Researcher: A surface that mixes charged and nonpolar side chains is awkward to bind, since covering it strips water from charges that then need partners. Our site, largely beta strands, poses that problem on archaeal elongation factor 1-beta.

The target sequence is: MSDVAAILKVMPESPEIDLEALKETIKNTIDADSFERIEEEPIGFGLIALNVTIVVDDGEGGTEPAEEALAALDEIQSVEVTDVRRLM

The starting nanobody is: QVQLQESGGGLVQAGGSLRLSCTTSGRYFSSLLLSWFRQAPGEEREFVGAIYWDDGSTDYADSVKGRFTISRDNAKNTFYLQMNSLKTEDTAVYYCAADFVFPSRPVPKYYYWGQGTQVTVSS

Backbone model:
Amino acid sequence: MSDVAAILKVMPESPEIDLEALKETIKNTIDADSFERIEEEPIGFGLIALNVTIVVDDGEGGTEPAEEALAALDEIQSVEVTDVRRLM
Amino acid sequence: QVQLQESGGGLVQAGGSLRLSCTTSGRYFSSLLLSWFRQAPGEEREFVGAIYWDDGSTDYADSVKGRFTISRDNAKNTFYLQMNSLKTEDTAVYYCAADFVFPSRPVPKYYYWGQGTQVTVSS
């Protein structure tokens, strides 16, 4: 089993985005078995990033399916993988 | 989705021994940094010790080093705190905690916590 834990940094499209609603959208978009948590990261100037921790199977495209699914949402400006760790 | 549950707390005389258990419900047990903390009334939560997922090495607070031992059983998704030579100052609620440690964030935040188990050491 080649699981990977990763942090996806999600930038909301604008500061006006309702973060609690966005968190729910993210949870509903990511496979429930992969989702672990979301943490807020204040960036400054009213901007707050969401750090989404997931665990995925590296043999099934790793983090790419989650990145693509989240990046397709109108509420999201960008998705970046900021950290990864293989699980044994 | 990691859930932790402590057991094994109770009343013990000073000089005695007690073993605490922490069972997880998550499938990633063998990949977590697993730790014990304790909190006495009116005090801040205090680190007791940890066991690392990769090599099984352990780290302990100076106050318990040589008396407490952490071990794990990956088959049972359980890790333990063996407490020997107990002192009245070891009286506290003991918590197990866990986190995924990432290369860019080496200081663990201990996102997952158990409910706590009371250990009381009488003189």

Modeller: All structures and binding outcomes here are computed predictions, not measurements. Numbering runs sequentially along each chain, not by an antibody scheme. Mutations are always in the nanobody and are made on the baseline, the best design so far.

Researcher: What comes of serine 31 to isoleucine in CDR1, with phenylalanine 102 to histidine and proline 103 to aspartate in CDR3?

Modeller: The starting nanobody has no reliable placement on the target, so its contacts are unknown. This design ranks lower. It also lacks a dependable pose, leaving the loss unexplained.

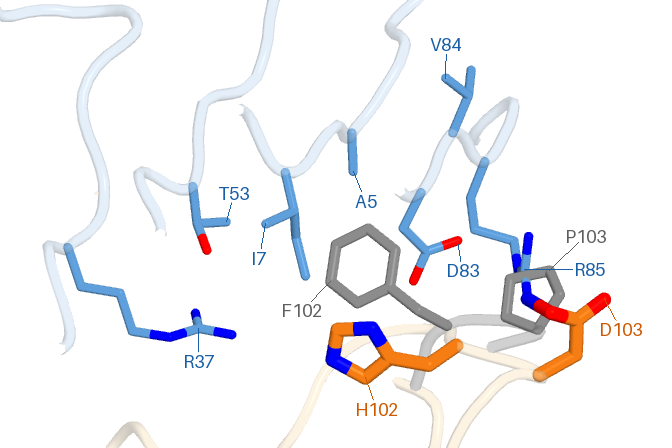
Phenylalanine 102 to histidine and proline 103 to aspartate near target Ile7, Asp83 and Arg85, with old side chains gray, new ones orange and target residues blue. Here and below, any dashes link polar atoms that lie close in one sampled model; the text counts only contacts that most of the models share.

Researcher: And tyrosine 28 to phenylalanine in CDR1, with tryptophan 53 to tyrosine in CDR2?

Modeller: Predicted affinity is about the same, and the baseline stays. Both positions remain aromatic, and the placement remains uncertain.

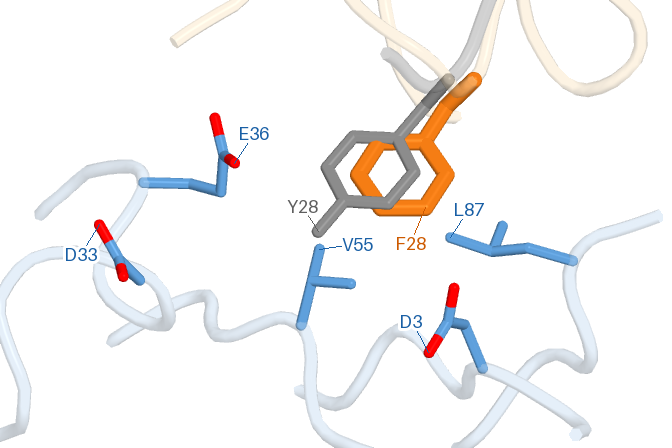
Tyrosine 28 to phenylalanine near target Asp3, Val55 and Leu87.

Researcher: Suppose tyrosine 28 to phenylalanine comes with phenylalanine 102 to isoleucine and, later in CDR3, tyrosine 111 to glutamate.

Modeller: Predicted affinity falls. CDR3 loses two rings and gains a negative charge, but without a trustworthy pose I cannot say which matters.

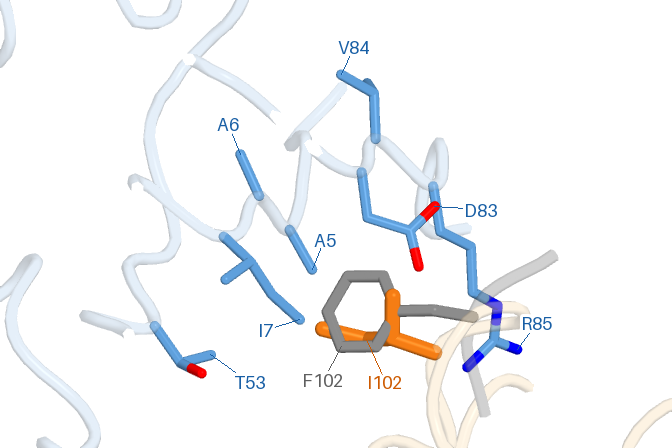
Phenylalanine 102 to isoleucine near target Ala5, Ile7 and Thr53.

Researcher: What about serine 30 to arginine in CDR1, phenylalanine 102 to tyrosine and tyrosine 111 to glutamine?

Modeller: That combination is predicted to weaken binding. The new side chains can all form hydrogen bonds, but no partners can be assigned to them.

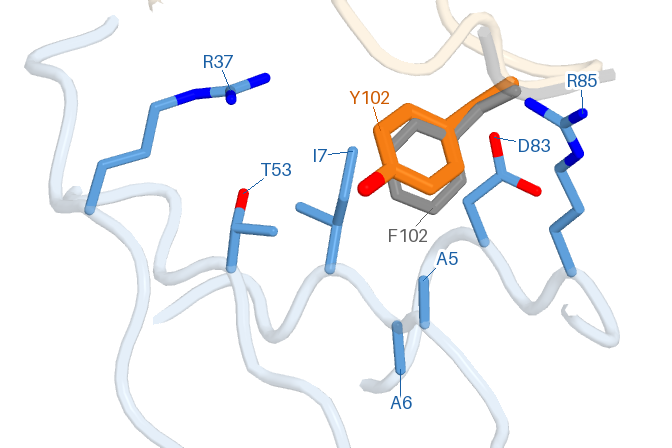
Phenylalanine 102 to tyrosine near target Ile7, Arg37 and Asp83.

Researcher: Within CDR3 alone, how do aspartate 99 to asparagine, phenylalanine 102 to tyrosine and arginine 105 to tyrosine fare?

Modeller: They bring a predicted loss. Two opposite charges disappear from the loop, though the complex is too uncertain to supply a reason.

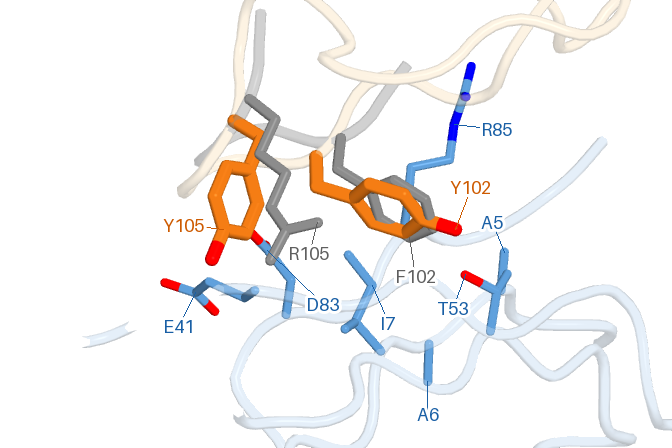
Phenylalanine 102 and arginine 105, each to tyrosine, near target Ile7, Glu41 and Asp83.

Researcher: And phenylalanine 102 to leucine, arginine 105 to leucine and lysine 109 to arginine, in the same loop?

Modeller: The design ranks about level with the start, again without a settled pose. None of these mutations carries forward.

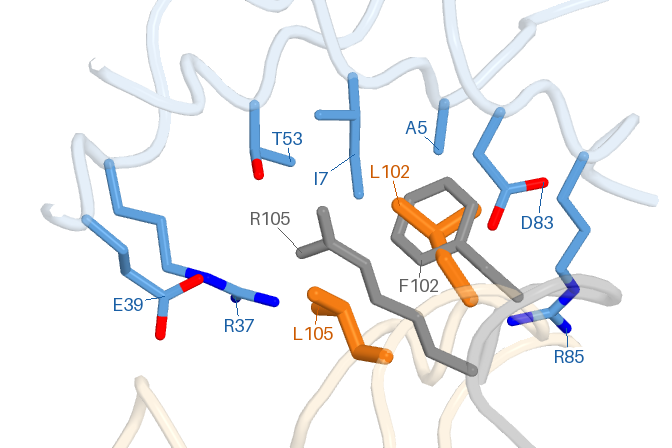
Phenylalanine 102 and arginine 105, each to leucine, near target Ile7, Glu39 and Asp83.

Researcher: What about tryptophan 53 to tyrosine, aspartate 99 to isoleucine and tyrosine 111 to aspartate?

Modeller: The old residues have no assignable contacts. Predicted affinity rises sharply, and this becomes the baseline. The nanobody now has a defined pose, with its Tyr53 against target Arg85 and its Ile99 against target Arg37. Its Asp111 also rests on Arg37 and forms a salt bridge with it, despite the like charge of target Glu36 nearby.

Arginine offers both a hydrocarbon stem and a charged tip, so a nonpolar neighbor plus a carboxylate plausibly suits it. The mutations arrive together, however, and none can take sole credit.

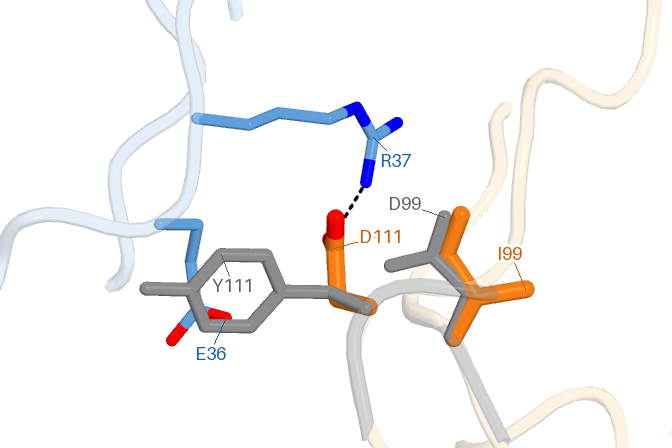
Tyrosine 111 to aspartate and aspartate 99 to isoleucine near target Glu36 and Arg37, with the old binder laid onto the new pose.

Researcher: From that baseline, what do tyrosine 53 to histidine and arginine 105 to serine do?

Modeller: Binder Tyr53 leans on target Arg85. Binder Arg105 lies against target Ile7, hydrogen bonds to Thr82 and makes a salt bridge with Asp83. The design ranks far lower and has no reliable pose. Serine lacks arginine's reach and charge, a likely cost, although the smaller ring at 53 may contribute.

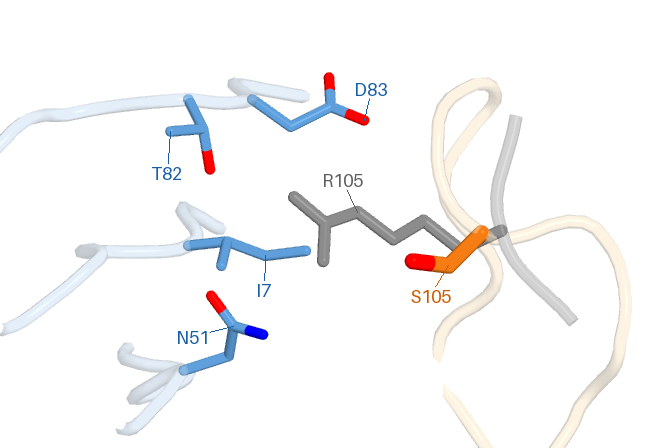
Arginine 105 to serine near target Ile7, Thr82 and Asp83.

Researcher: How about tyrosine 28 to phenylalanine, serine 31 to glycine and, in CDR3, valine 107 to threonine?

Modeller: Binder Tyr28 hydrogen bonds to target Asp3 and contacts it, Val55 and Leu87. Binder Ser31 touches target Leu87 and hydrogen bonds to the Met88 backbone, while its own backbone bonds to Arg85. Binder Val107 has no consistent partner. The predicted loss is large, and the placement becomes uncertain. Glycine may loosen CDR1 and forfeit serine's side-chain contacts, but its effect is not isolated.

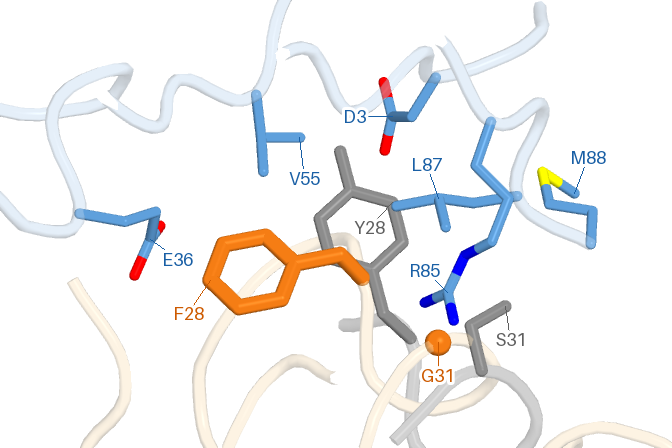
Tyrosine 28 to phenylalanine and serine 31 to glycine near target Asp3, Leu87 and Met88.

Researcher: Consider leucine 32 to serine in CDR1, phenylalanine 102 to asparagine and aspartate 111 to glutamate.

Modeller: Binder Leu32 only grazes target Arg85, and binder Asp111 pairs with target Arg37. Binder Phe102 spreads across target Ala5, Ala6, Ile7, Thr53, Asp83, Val84 and Arg85. Predicted affinity falls steeply, with no clear pose. Small, polar asparagine probably covers that patch poorly, and glutamate's extra length could misplace the charge.

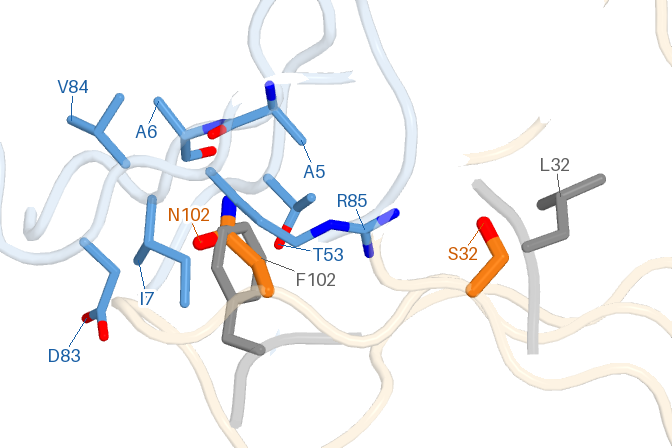
Phenylalanine 102 to asparagine and leucine 32 to serine near target Ala5, Ile7 and Arg85, with the variant laid onto the baseline pose.

Researcher: What follows from tyrosine 53 to tryptophan, lysine 109 to arginine and aspartate 111 to tyrosine?

Modeller: Binder Tyr53 and Asp111 engage target Arg85 and Arg37 respectively, while binder Lys109 makes no lasting contact. This ranks far lower and cannot be placed reliably. Ile99 is still in the binder, so it seems insufficient in this company, perhaps because the neighboring salt bridge is gone.

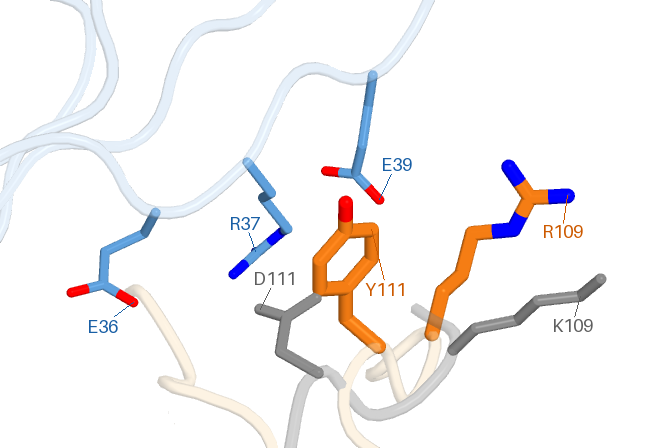
Aspartate 111 to tyrosine and lysine 109 to arginine near target Glu36, Arg37 and Glu39.

Researcher: And serine 31 to phenylalanine with aspartate 111 to tyrosine?

Modeller: The serine meets target Arg85, Leu87 and Met88, and the aspartate pairs with target Arg37. These mutations are predicted to weaken binding greatly, leaving no dependable pose. A ring at 31 may crowd the end of the target chain, while tyrosine cannot replace the negative charge.

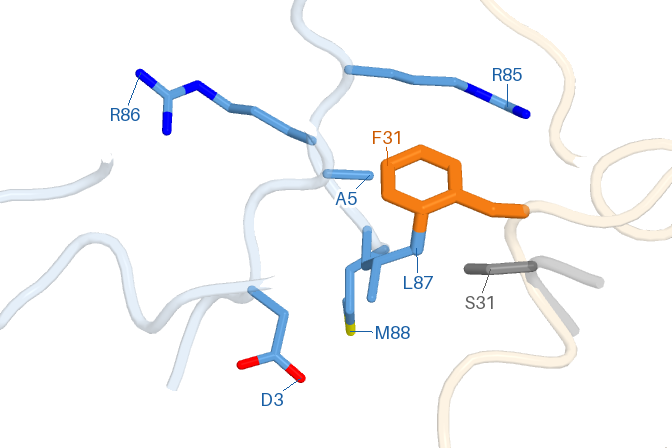
Serine 31 to phenylalanine near target Arg85, Leu87 and Met88.

Researcher: What of serine 30 to isoleucine with, in CDR3, phenylalanine 100 to lysine?

Modeller: Binder Ser30 hydrogen bonds to the backbone of target Met88. Binder Phe100 sits against target Glu36, Val55 and Leu87, and its backbone bonds to Arg37. Predicted affinity is much lower, and the pose is unresolved. Lysine's charge may be costly beside valine and leucine, even with a glutamate nearby, and position 30 also loses its hydroxyl.

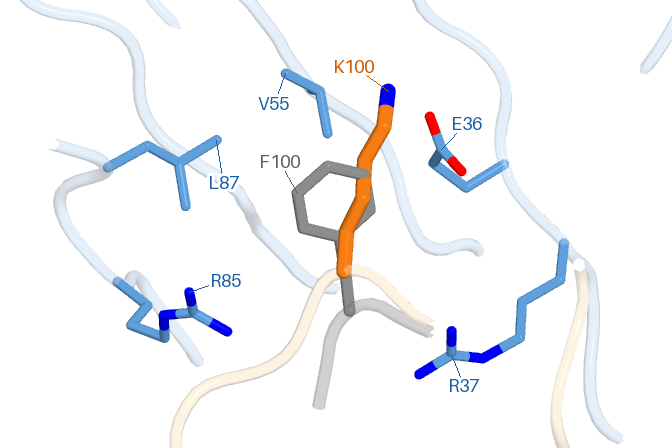
Phenylalanine 100 to lysine near target Glu36, Val55 and Leu87, with the variant laid onto the baseline pose.

Researcher: How does arginine 27 to lysine in CDR1 fare with aspartate 111 to isoleucine?

Modeller: Both old residues form salt bridges, the arginine with target Asp3 and the aspartate with target Arg37. There is a large predicted loss, with no secure placement. Lysine keeps its position's charge and isoleucine does not, so I suspect 111 more, though either could matter.

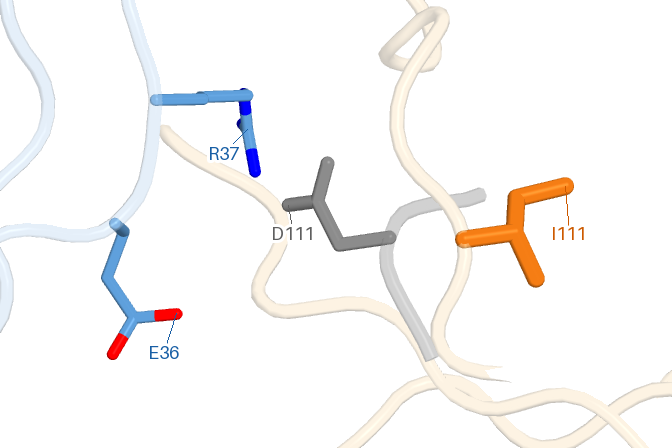
Aspartate 111 to isoleucine near target Glu36 and Arg37, with the variant laid onto the baseline pose.

Researcher: And tyrosine 28 to isoleucine with isoleucine 99 to aspartate?

Modeller: The tyrosine contacts target Asp3, Val55 and Leu87, and binder Ile99 rests on target Arg37. The design ranks far lower, its pose uncertain. Aspartate might seem a natural partner for arginine, but here it removes nonpolar surface and may put too much negative charge near binder Asp111 and target Glu36. Losing the ring at 28 is another possible cause.

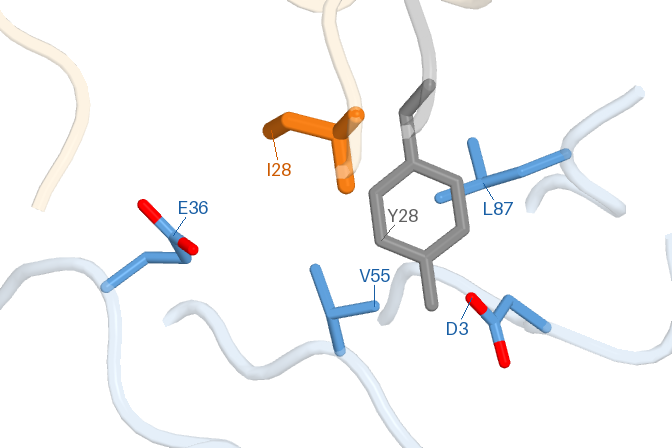
Tyrosine 28 to isoleucine near target Asp3, Val55 and Leu87.

Researcher: What happens with isoleucine 99 to tyrosine and phenylalanine 102 to leucine?

Modeller: The isoleucine touches target Arg37, and the phenylalanine covers the patch around target Ala5 and Ile7. Predicted affinity falls a long way, and no firm pose remains. Hydrophobicity alone may not suffice: leucine lacks the ring's broad face, and tyrosine could be too bulky at 99.

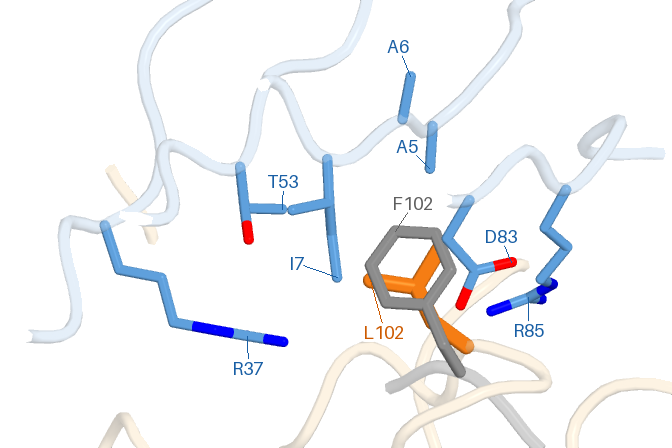
Phenylalanine 102 to leucine near target Ala5, Ile7 and Thr53.

Researcher: Take serine 31 to aspartate, valine 101 to proline in CDR3, and phenylalanine 102 to leucine.

Modeller: Binder Ser31 and Val101 both hydrogen bond through their backbones to target Arg85, which binder Phe102 also touches. Predicted affinity is far lower, and contacts can no longer be assigned. Proline restricts the backbone and has no amide hydrogen, so it could disrupt this arrangement, but the other mutations cloud that reading.

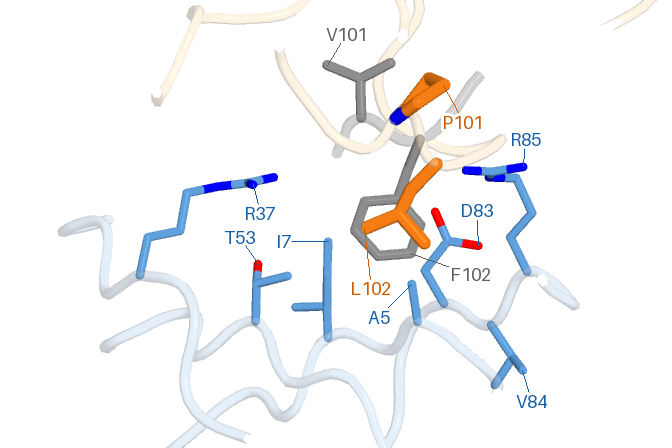
Phenylalanine 102 to leucine and valine 101 to proline near target Ile7, Val84 and Arg85.

Researcher: What about tyrosine 28 to phenylalanine with phenylalanine 100 to isoleucine?

Modeller: Both old rings contact target Val55 and Leu87. The tyrosine also hydrogen bonds to target Asp3, while the phenylalanine meets target Glu36 and Arg37. The predicted gain is large, and both mutations join the baseline.

Binder Phe28 now touches only target Leu87. Binder Ile100 lies against target Glu36 and Leu87 and keeps the backbone bond to Arg37. Contacts are lost, so they do not readily explain the gain. The smaller pair may fit more comfortably around Leu87. Phenylalanine at 28 also appears in designs that rank level or lower, so it guarantees nothing alone.

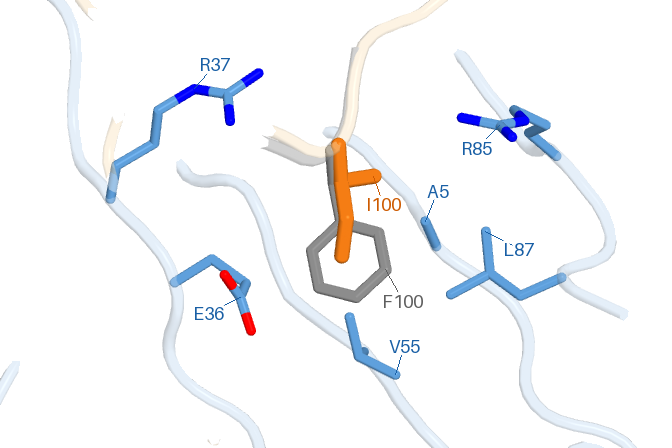
Phenylalanine 100 to isoleucine near target Glu36, Arg37, Val55 and Leu87.

Researcher: Which design is best overall?

Modeller: That one, which ranks far higher than the start and has a confidently modelled interface. It carries tyrosine 28 to phenylalanine, tryptophan 53 to tyrosine, aspartate 99 to isoleucine, phenylalanine 100 to isoleucine and tyrosine 111 to aspartate.

Its sequence is: QVQLQESGGGLVQAGGSLRLSCTTSGRFFSSLLLSWFRQAPGEEREFVGAIYYDDGSTDYADSVKGRFTISRDNAKNTFYLQMNSLKTEDTAVYYCAAIIVFPSRPVPKYDYWGQGTQVTVSS

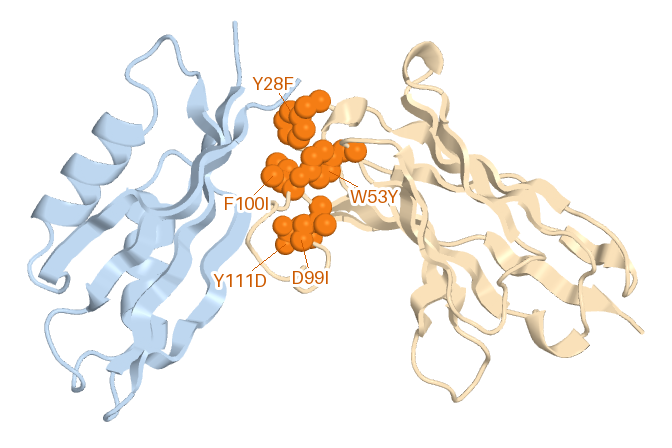
The whole final complex, with the target pale blue, the binder pale orange and side chains that differ from the start as orange spheres.

Researcher: So what does this target want from a binder?

Modeller: The predictions favor well-fitted nonpolar contacts: binder Phe102 across the strands around target Ala5 and Ile7, and binder Phe28 and Ile100 against target Leu87. They also favor packing against the target's arginines, with binder Tyr53 on Arg85 and binder Ile99 on Arg37.

Complementary charges accompany this packing, as binder Arg27, Arg105 and Asp111 pair with target Asp3, Asp83 and Arg37 respectively. The binder's small Ser31 and its Val101 supply backbone hydrogen bonds to target Arg85. Binder Ser104 and Tyr112 bond to target Asp83 and Glu36, and binder Pro108 rests on target Arg37 and Glu39, though no design varies those three.

The predictions argue against shrinking the ring at 102, putting aspartate at 99 or lysine at 100, removing the charges at 105 and 111, replacing serine at 31, or placing proline at 101. Since every design changes several residues at once, each of these preferences is an inference from combinations.